Designing a minibinder against a FAS1-like dehydratase domain

A phenylalanine sat in the middle of our site, on a strand that offered a partner both a backbone to pair with and an aromatic ring to lean against. It belonged to our target, a FAS1-like dehydratase domain-containing protein from Actinomycetes. All the structures and binding effects here were computed, and would need experiments to confirm them.

The target sequence was: MVAPDLVGRKFLGTQTQRVNQSVLAAFTTSIGENPDTQISQLPTFPICFTLNEAERIAPELGLDWSRVVHGDQRFIHHRFLKIDEEVRADSEIEAVKSMAGNEILTLRSDLFVGDELVTSTWSTLVFRGQQ

The starting minibinder, of 64 residues, was: MFRILARINRGLADDEEEVEAEAEIQDDDGEPWLMQATVRLYEDDSDDGPRVVVEIRFRYFPLR

This is the structural model for those sequences.
């Protein structure tokens, strides 16, 4: 049973992550793309930060990351990130639903460079029940 | 999922507004599933200027 007060709970970022060439190359390599591919050609690149946030937050909610299935994903890009920018993620639980032994979480993560909101992300994540 | 992301990015780079991608995956028990992505990409206007919106829906179908 997921408590209704989880909706609106915020997980503010305390550290930044630098978008350096090795981070970009790890992403492009993992998806089988040319490592010289520009971030502006990779609208799904922020998934790296979103999934890291979800993995960080799940155990705090008693959710087992090994049981996760990705549902819906939404990105709103005000612009694309650039190499060498320092990115901070602030996350909020927008929705929680229990259905048939599964916990369904909608996590919003906002990616900032300084005070600038660069990309907002929404991930719907289904945590399957045991057994 | 990572191979699906590549297909999505390539489709969007080719100016497709809607992309479908799929991959075969295995669950924790080794059972095969078809993972499908349906994607919309569009631009809209906001007070802060134009924005690029990407919406992805993942669906899973057992192959057995």
């Amino acid at each position: 049973m997921v408590a209704p007060d989880l909706v609106g709970r915020k997980f503010l970022g305390t550290q930044t992550q630098r978008v350096n060439q090795s981070v970009l190359a790890a992403f492009t390599t993992s998806i089988g793309e040319n490592p010289d591919t520009q971030i502006s050609q990779l609208p799904t690149f922020p998934i790296c930060f979103t999934l890291n946030e979800a993995e960080r937050i799940a155990p705090e909610l008693g959710l087992d990351w090994s049981r996760v299935v990705h549902g819906d994903q939404r990105f709103i890009h005000h612009r694309f990130l650039k190499i060498d920018e320092e990115v901070r993620a602030d996350s909020e639980i927008e929705a929680v639903k229990s259905m048939a032994g599964n916990e369904i979480l909608t996590l919003r993560s906002d990616l900032f460079v300084g005070d600038e909101l660069v990309t907002s992300t929404w991930s719907t994540l289904v945590f399957r029940g045991q057994q | 999922m990572f191979r699906i992301l590549a297909r999505i990015n390539r489709g969007l780079a080719d100016d497709e507004e809607e992309v479908e991608a799929e991959a075969e995956i295995q669950d924790d028990d080794g059972e095969p599933w078809l993972m499908q992505a349906t994607v919309r990409l569009y631009e809209d206007d906001s007070d802060d200027g134009p924005r690029v919106v990407v919406e992805i829906r993942f669906r899973y179908f057992p192959l057995r």

That phenylalanine was the target's F75. The binder's third strand lay alongside it, with V52, V54, I56 and F58 making backbone hydrogen bonds to the target's H77, F75, Q73 and G71. The binder's first helix covered the target's I31, P43 and T44. I'll call the best design so far the reference, beginning with this one.

The first variant combined A6V, V54I and F58E. The way I saw it, this was a large loss for predicted binding. In the reference, A6 rested on the target's I31, V54 on its F75, and F58 on its H70 and G71. The variant could not be placed reliably, so I had no new contacts to read. Trading an aromatic ring for a charge may have hurt, but that was a guess.

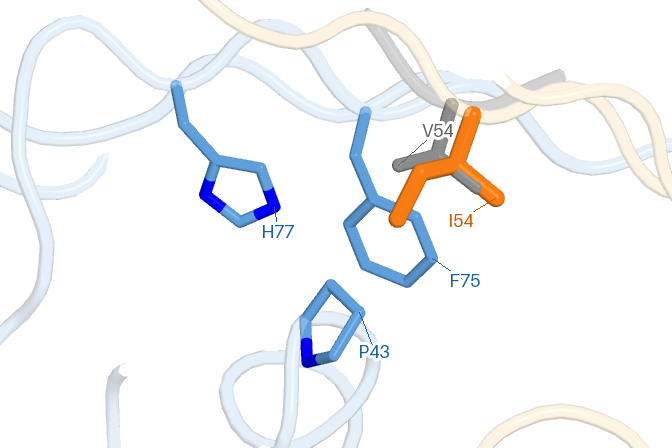
V54I is shown near the target's P43, F75 and H77, with the old side chain gray, the new one orange and target residues blue. In every panel, a dashed line is a polar contact in that particular model; the text follows the consensus of the predictions, so the two can differ.

As a variant of the reference, D48E, P50L and F58A made a weaker predicted binder. Positions 48 and 50 at most grazed the target's H78. A58 made a backbone hydrogen bond to the target's D72, but gave up the bond to G71 and the packing on H70 and G71, perhaps because a methyl could not cover that surface. The binder's helix also lost contacts with the target's P43 and T44 backbone.

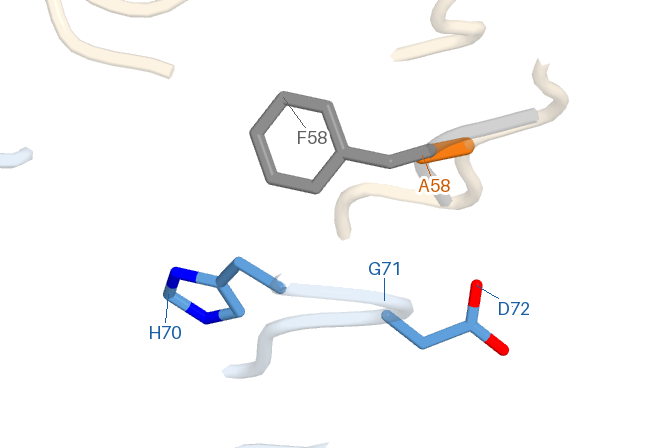
F58A is shown with the target's H70, G71 and D72.

When we introduced R51A, V54I and R57H, what we saw was tighter predicted binding. I54 kept valine's contacts with the target's F75 and, one carbon larger, also reached its P43. H57 hydrogen-bonded to the target's D72, which arginine had only brushed. A51 let go of the target's I76 but stayed against H78. Better filling and the new bond could both have helped, and all three substitutions entered the reference.

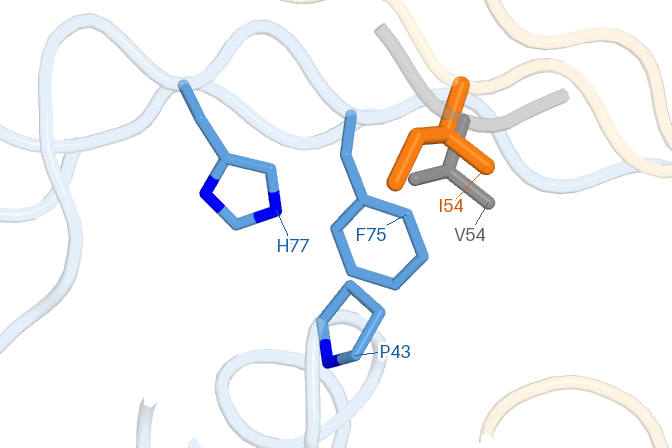
V54I is shown with the target's P43, F75 and H77.

Following R3L, V53Q and I56S, the binder was predicted to hold the target far less tightly. R3 and V53 had been marginal contacts, whereas I56 had both paired with and lain against the target's Q73. No trustworthy complex emerged, so I could only suspect that small, polar serine left the middle of the strand poorly supported.

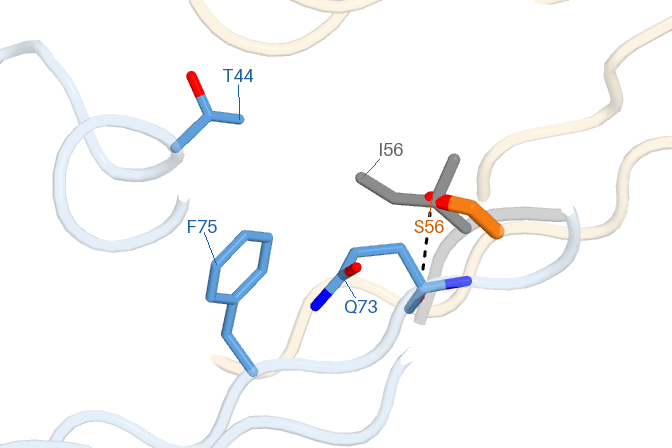
I56S is shown with the target's T44, Q73 and F75.

D28Q, A51L and E55D were worth a look, because together they impaired predicted binding. In a binder loop, D28 had formed salt bridges with the target's R67 and R128, which neutral glutamine could not keep. L51 still met the target's H78, and D55 exchanged packing on its R74 for a salt bridge. Losing the loop's bridges with no replacement seemed a plausible cost.

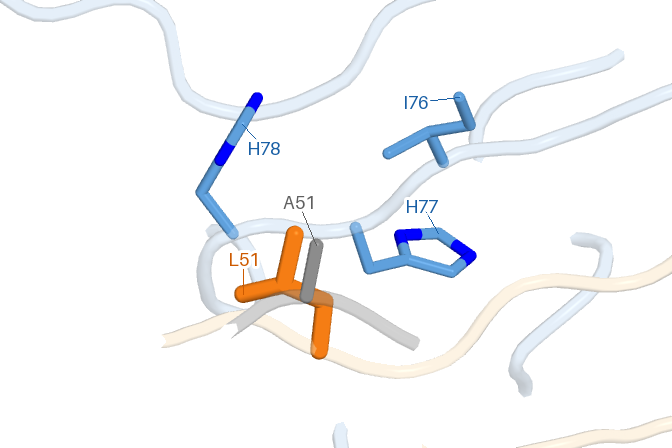
A51L is shown with the target's I76, H77 and H78.

To my eye, F2Y, V53L and I56M amounted to a large loss for computed binding. Y2 kept little of phenylalanine's contact with the target's I31. Yet L53 now lay against the target's R74 and I76, and M56 added its F75 while retaining Q73. The contacts explained this poorly, though both strand substitutions removed beta-branched residues, which generally favor strands.

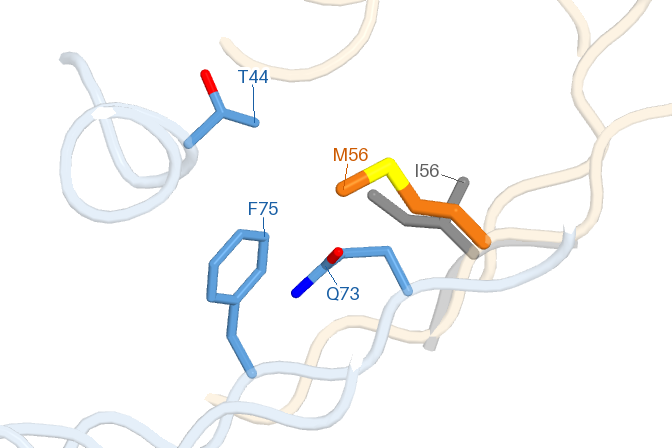
I56M is shown with the target's T44, Q73 and F75.

Set against the reference, the variant with A6E, I8V and E55L was a much weaker predicted binder. E6 still touched the target's I31, as alanine had, but brought a negative charge close to its E33. Position 8 still skimmed the target's T44, and L55 still leaned on its R74, though without a complementary charge. I suspected electrostatics at both 6 and 55.

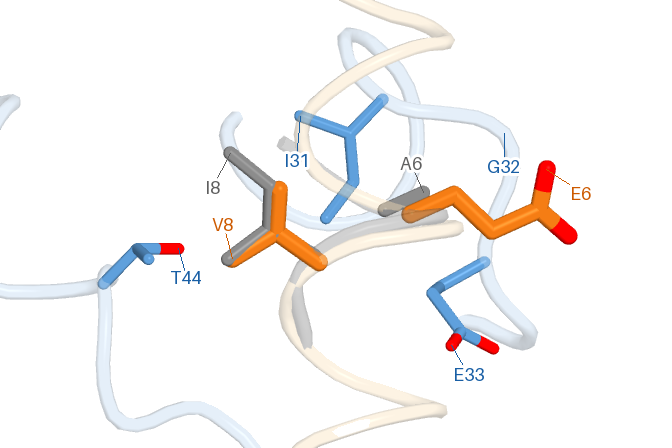
A6E and I8V are shown with the target's I31, E33 and T44.

When we put in A6I, A51L and E55Q, we saw much looser modelled binding. Despite its size, I6 lost most of alanine's contact with the target's I31. L51 added a backbone bond to the target's H77 and packing on F80, while Q55 stayed on the target's R74 and bonded to its Q73 backbone. A poor fit of branched isoleucine in the helix, or the missing charge at 55, may have outweighed those additions.

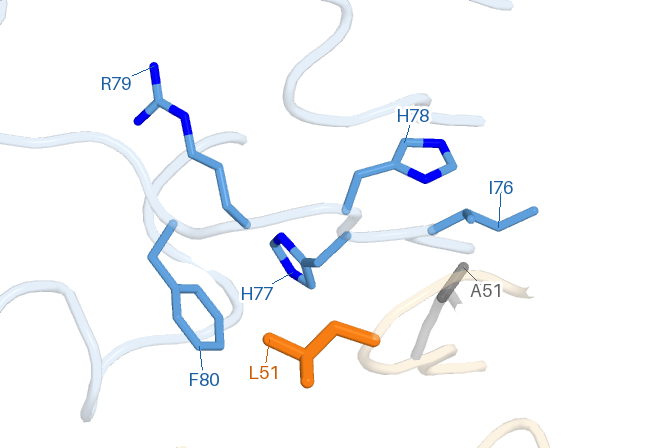
A51L is shown with the target's H77, H78 and F80.

After A6G, P32L and P50D, the binder was expected to bind less tightly. Without the methyl group, G6 only brushed the target's I31. Position 32 remained off the interface, and position 50 stayed at the fringe of the target's H78. Glycine tends to destabilize helices, which might have mattered more than a new salt bridge from the binder's D29 to the target's R128.

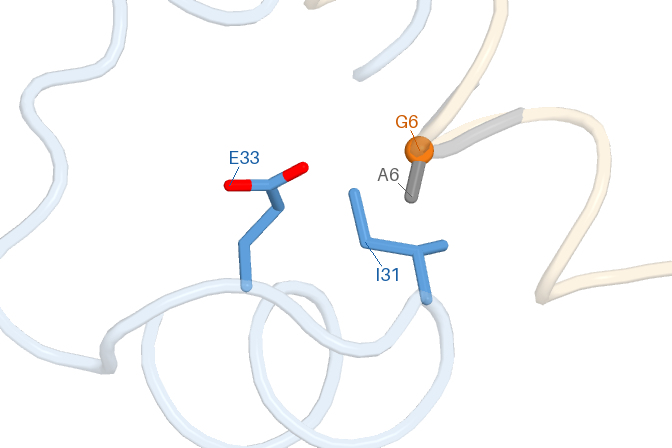
A6G is shown with the target's I31 and E33.

R10K, I54L and F58L deserved a look, because they greatly impaired predicted binding. K10 lost arginine's salt bridge to the target's E33. L58 still covered the target's H70 and G71 but dropped the backbone bond to G71. Since L54 preserved isoleucine's contacts, the visible damage lay at 10 and 58, although I could not clear any of the three.

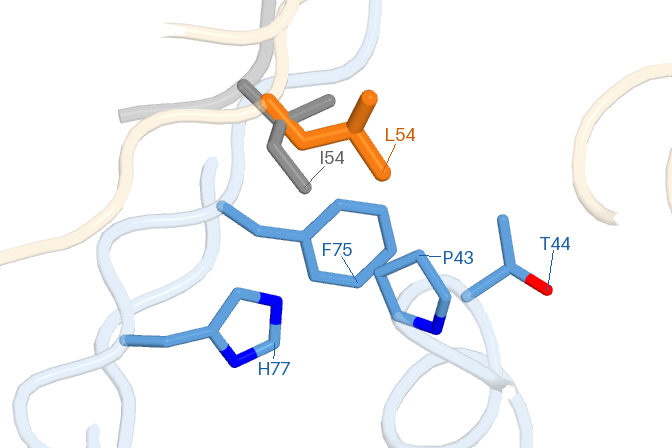
I54L is shown with the target's P43, T44, F75 and H77.

As I read it, F2L, D28G and F58L were a large loss for modelled binding. L2 slackened the contact with the target's I31, and G28 gave up the salt bridges to its R67 and R128. L58 again lacked the backbone bond to the target's G71, suggesting that phenylalanine helped seat this end of the strand in a way leucine did not.

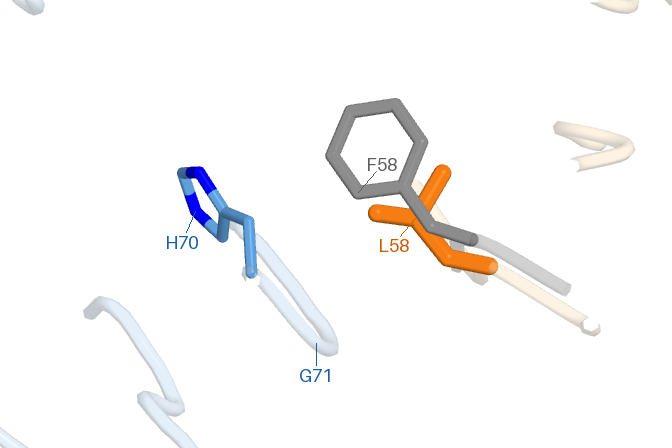
F58L is shown with the target's H70 and G71.

As a variant of the reference, F2L, R3E and I54V gave a far weaker predicted binder. L2 scarcely reached the target's I31, and E3 lost arginine's glancing contact there. Back at valine, position 54 held the target's F75 but no longer its P43. That fitted a role for isoleucine's extra carbon, though the helix substitutions could also have been responsible.

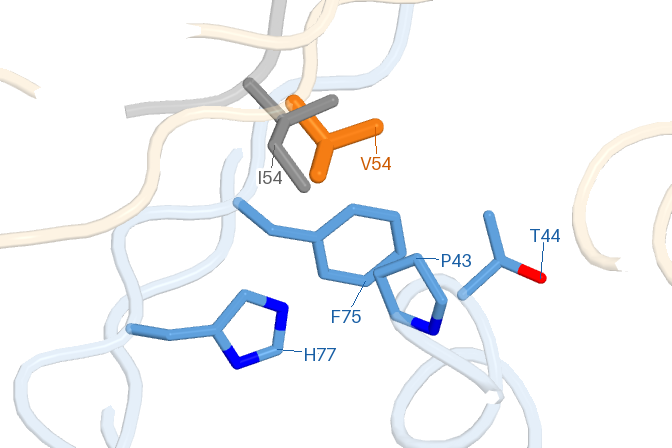
I54V is shown with the target's P43, T44, F75 and H77.

When we introduced D15G, D28A and V52I, what we saw was tighter computed binding. Position 15 made no lasting target contact, and I52 kept valine's backbone bond to the target's H77. A28 lost its salt bridges, but this time its neighbors took over, D27 pairing with the target's R128 and D29 with its R67. The binder's A13 also settled against the target's Q41. I inferred that the arginines could be served from more than one position. No substitution could be credited alone, and all three joined the reference.

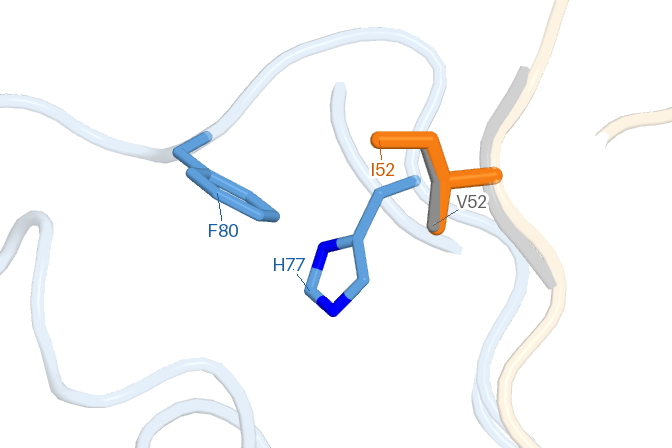
V52I is shown with the target's H77 and F80.

Following N9I, F58Q and Y60Q, the binder was predicted to bind far less tightly. N9 had nestled against the target's L42, P43 and T44, hydrogen-bonding to both the backbone and side chain of T44. Isoleucine, with no polar group, kept only P43. Q58 found new hydrogen bonds but stopped packing on the target's H70, and Q60 lost tyrosine's hold on its V69 and H70. Both helix and strand appeared to suffer.

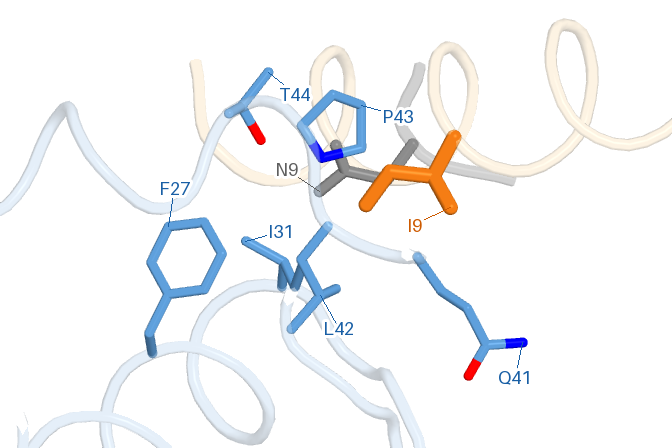
N9I is shown with the target's L42, P43 and T44.

A6Y, I54Y and H57Y were worth examining, because they sharply impaired predicted binding. Y6 extended from the target's I31 to E33, and Y54 added its H77, while Y57 replaced the hydrogen bond to the target's D72 with packing. Elsewhere, the binder's D27 and D29 lost their salt bridges. The bulky rings may have shifted the whole binder.

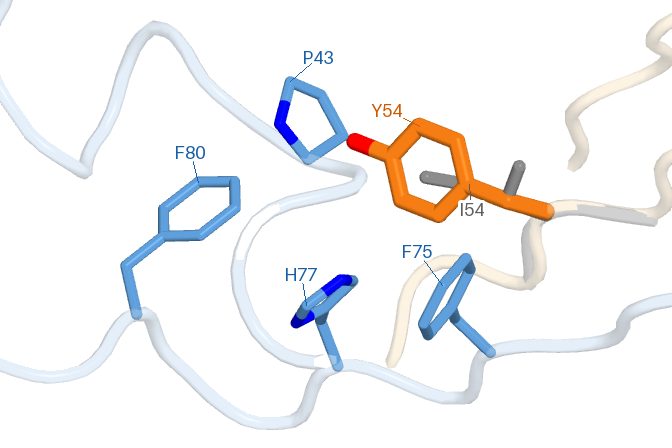
I54Y is shown with the target's P43, F75, H77 and F80.

The way I saw it, F2Q, N9A and A51L were a large loss for computed binding. F2 was already marginal in this reference, as was its replacement, and L51 added contact with the target's I76. A9, however, surrendered asparagine's close packing and its hydrogen bonds to the target's T44. Two quite different replacements now pointed toward that amide, though neither was tested alone.

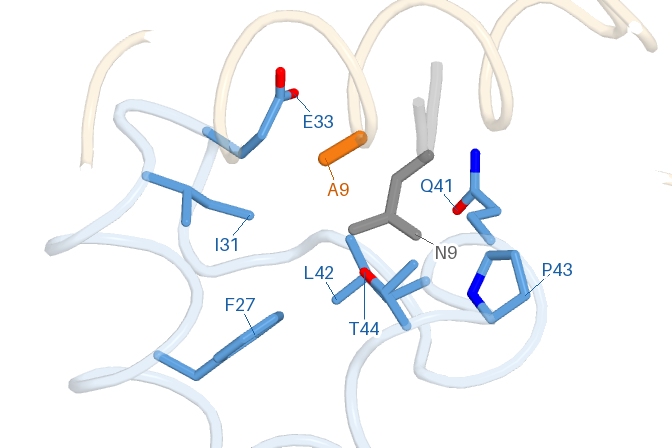
N9A is shown with the target's I31, L42, P43 and T44.

Compared with the reference, I8Y, D29G and E55D made a much weaker predicted binder. Y8 reached the target's P43, but the binder's neighboring N9 lost its packing on the target's T44 and its bond to that backbone, perhaps displaced by the ring. G29 lost the salt bridge to the target's R67. The shorter D55 kept the bridge to the target's R74 without glutamate's packing.

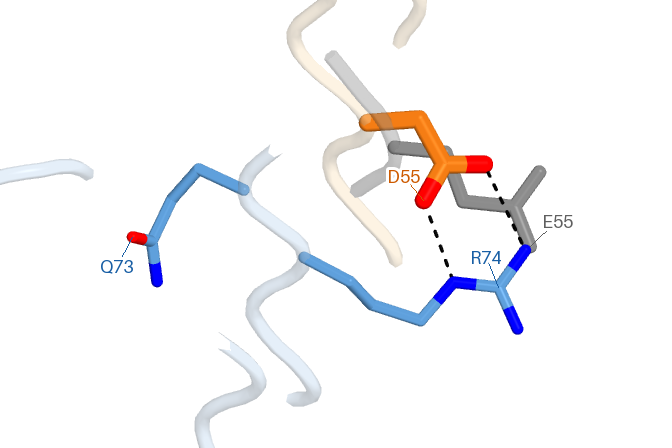
E55D is shown with the target's Q73 and R74.

The best design overall therefore carried D15G, D28A, R51A, V52I, V54I and R57H. It had a confidently modelled interface and was predicted to bind far better than the start.

Its sequence was: MFRILARINRGLADGEEEVEAEAEIQDADGEPWLMQATVRLYEDDSDDGPAIVIEIHFRYFPLR

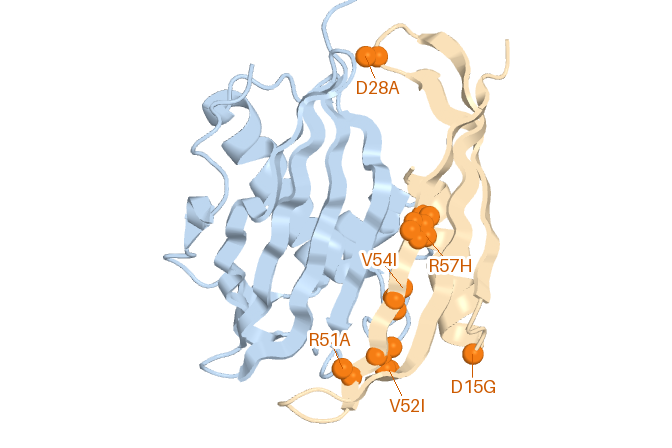
The final complex is shown with the target pale blue, the binder pale orange and the side chains that differ from the start as orange spheres.

So what did this target want? Substitutions always came in groups, so each preference was an inference. The predictions favored a binder strand paired through positions 52, 54, 56 and 58, with isoleucine at the first three and phenylalanine at the last, and with I54 spanning the target's F75 and P43. Alongside those, they favored glutamate at 55 for the target's R74, histidine at 57 for its D72, and tyrosine at 60 for its V69 and H70.

On the binder's helix, they favored a small alanine at 6 against the target's I31, asparagine at 9 bonded to its T44, and arginine at 10 opposite its E33. Around binder positions 27 to 29, they favored acids within reach of the target's R67 and R128. They went against an acid at binder position 6, removing the amide at 9 or the ring at 58, leaving those target arginines without partners, and adding bulk that won local contacts while established hydrogen bonds and salt bridges slipped away.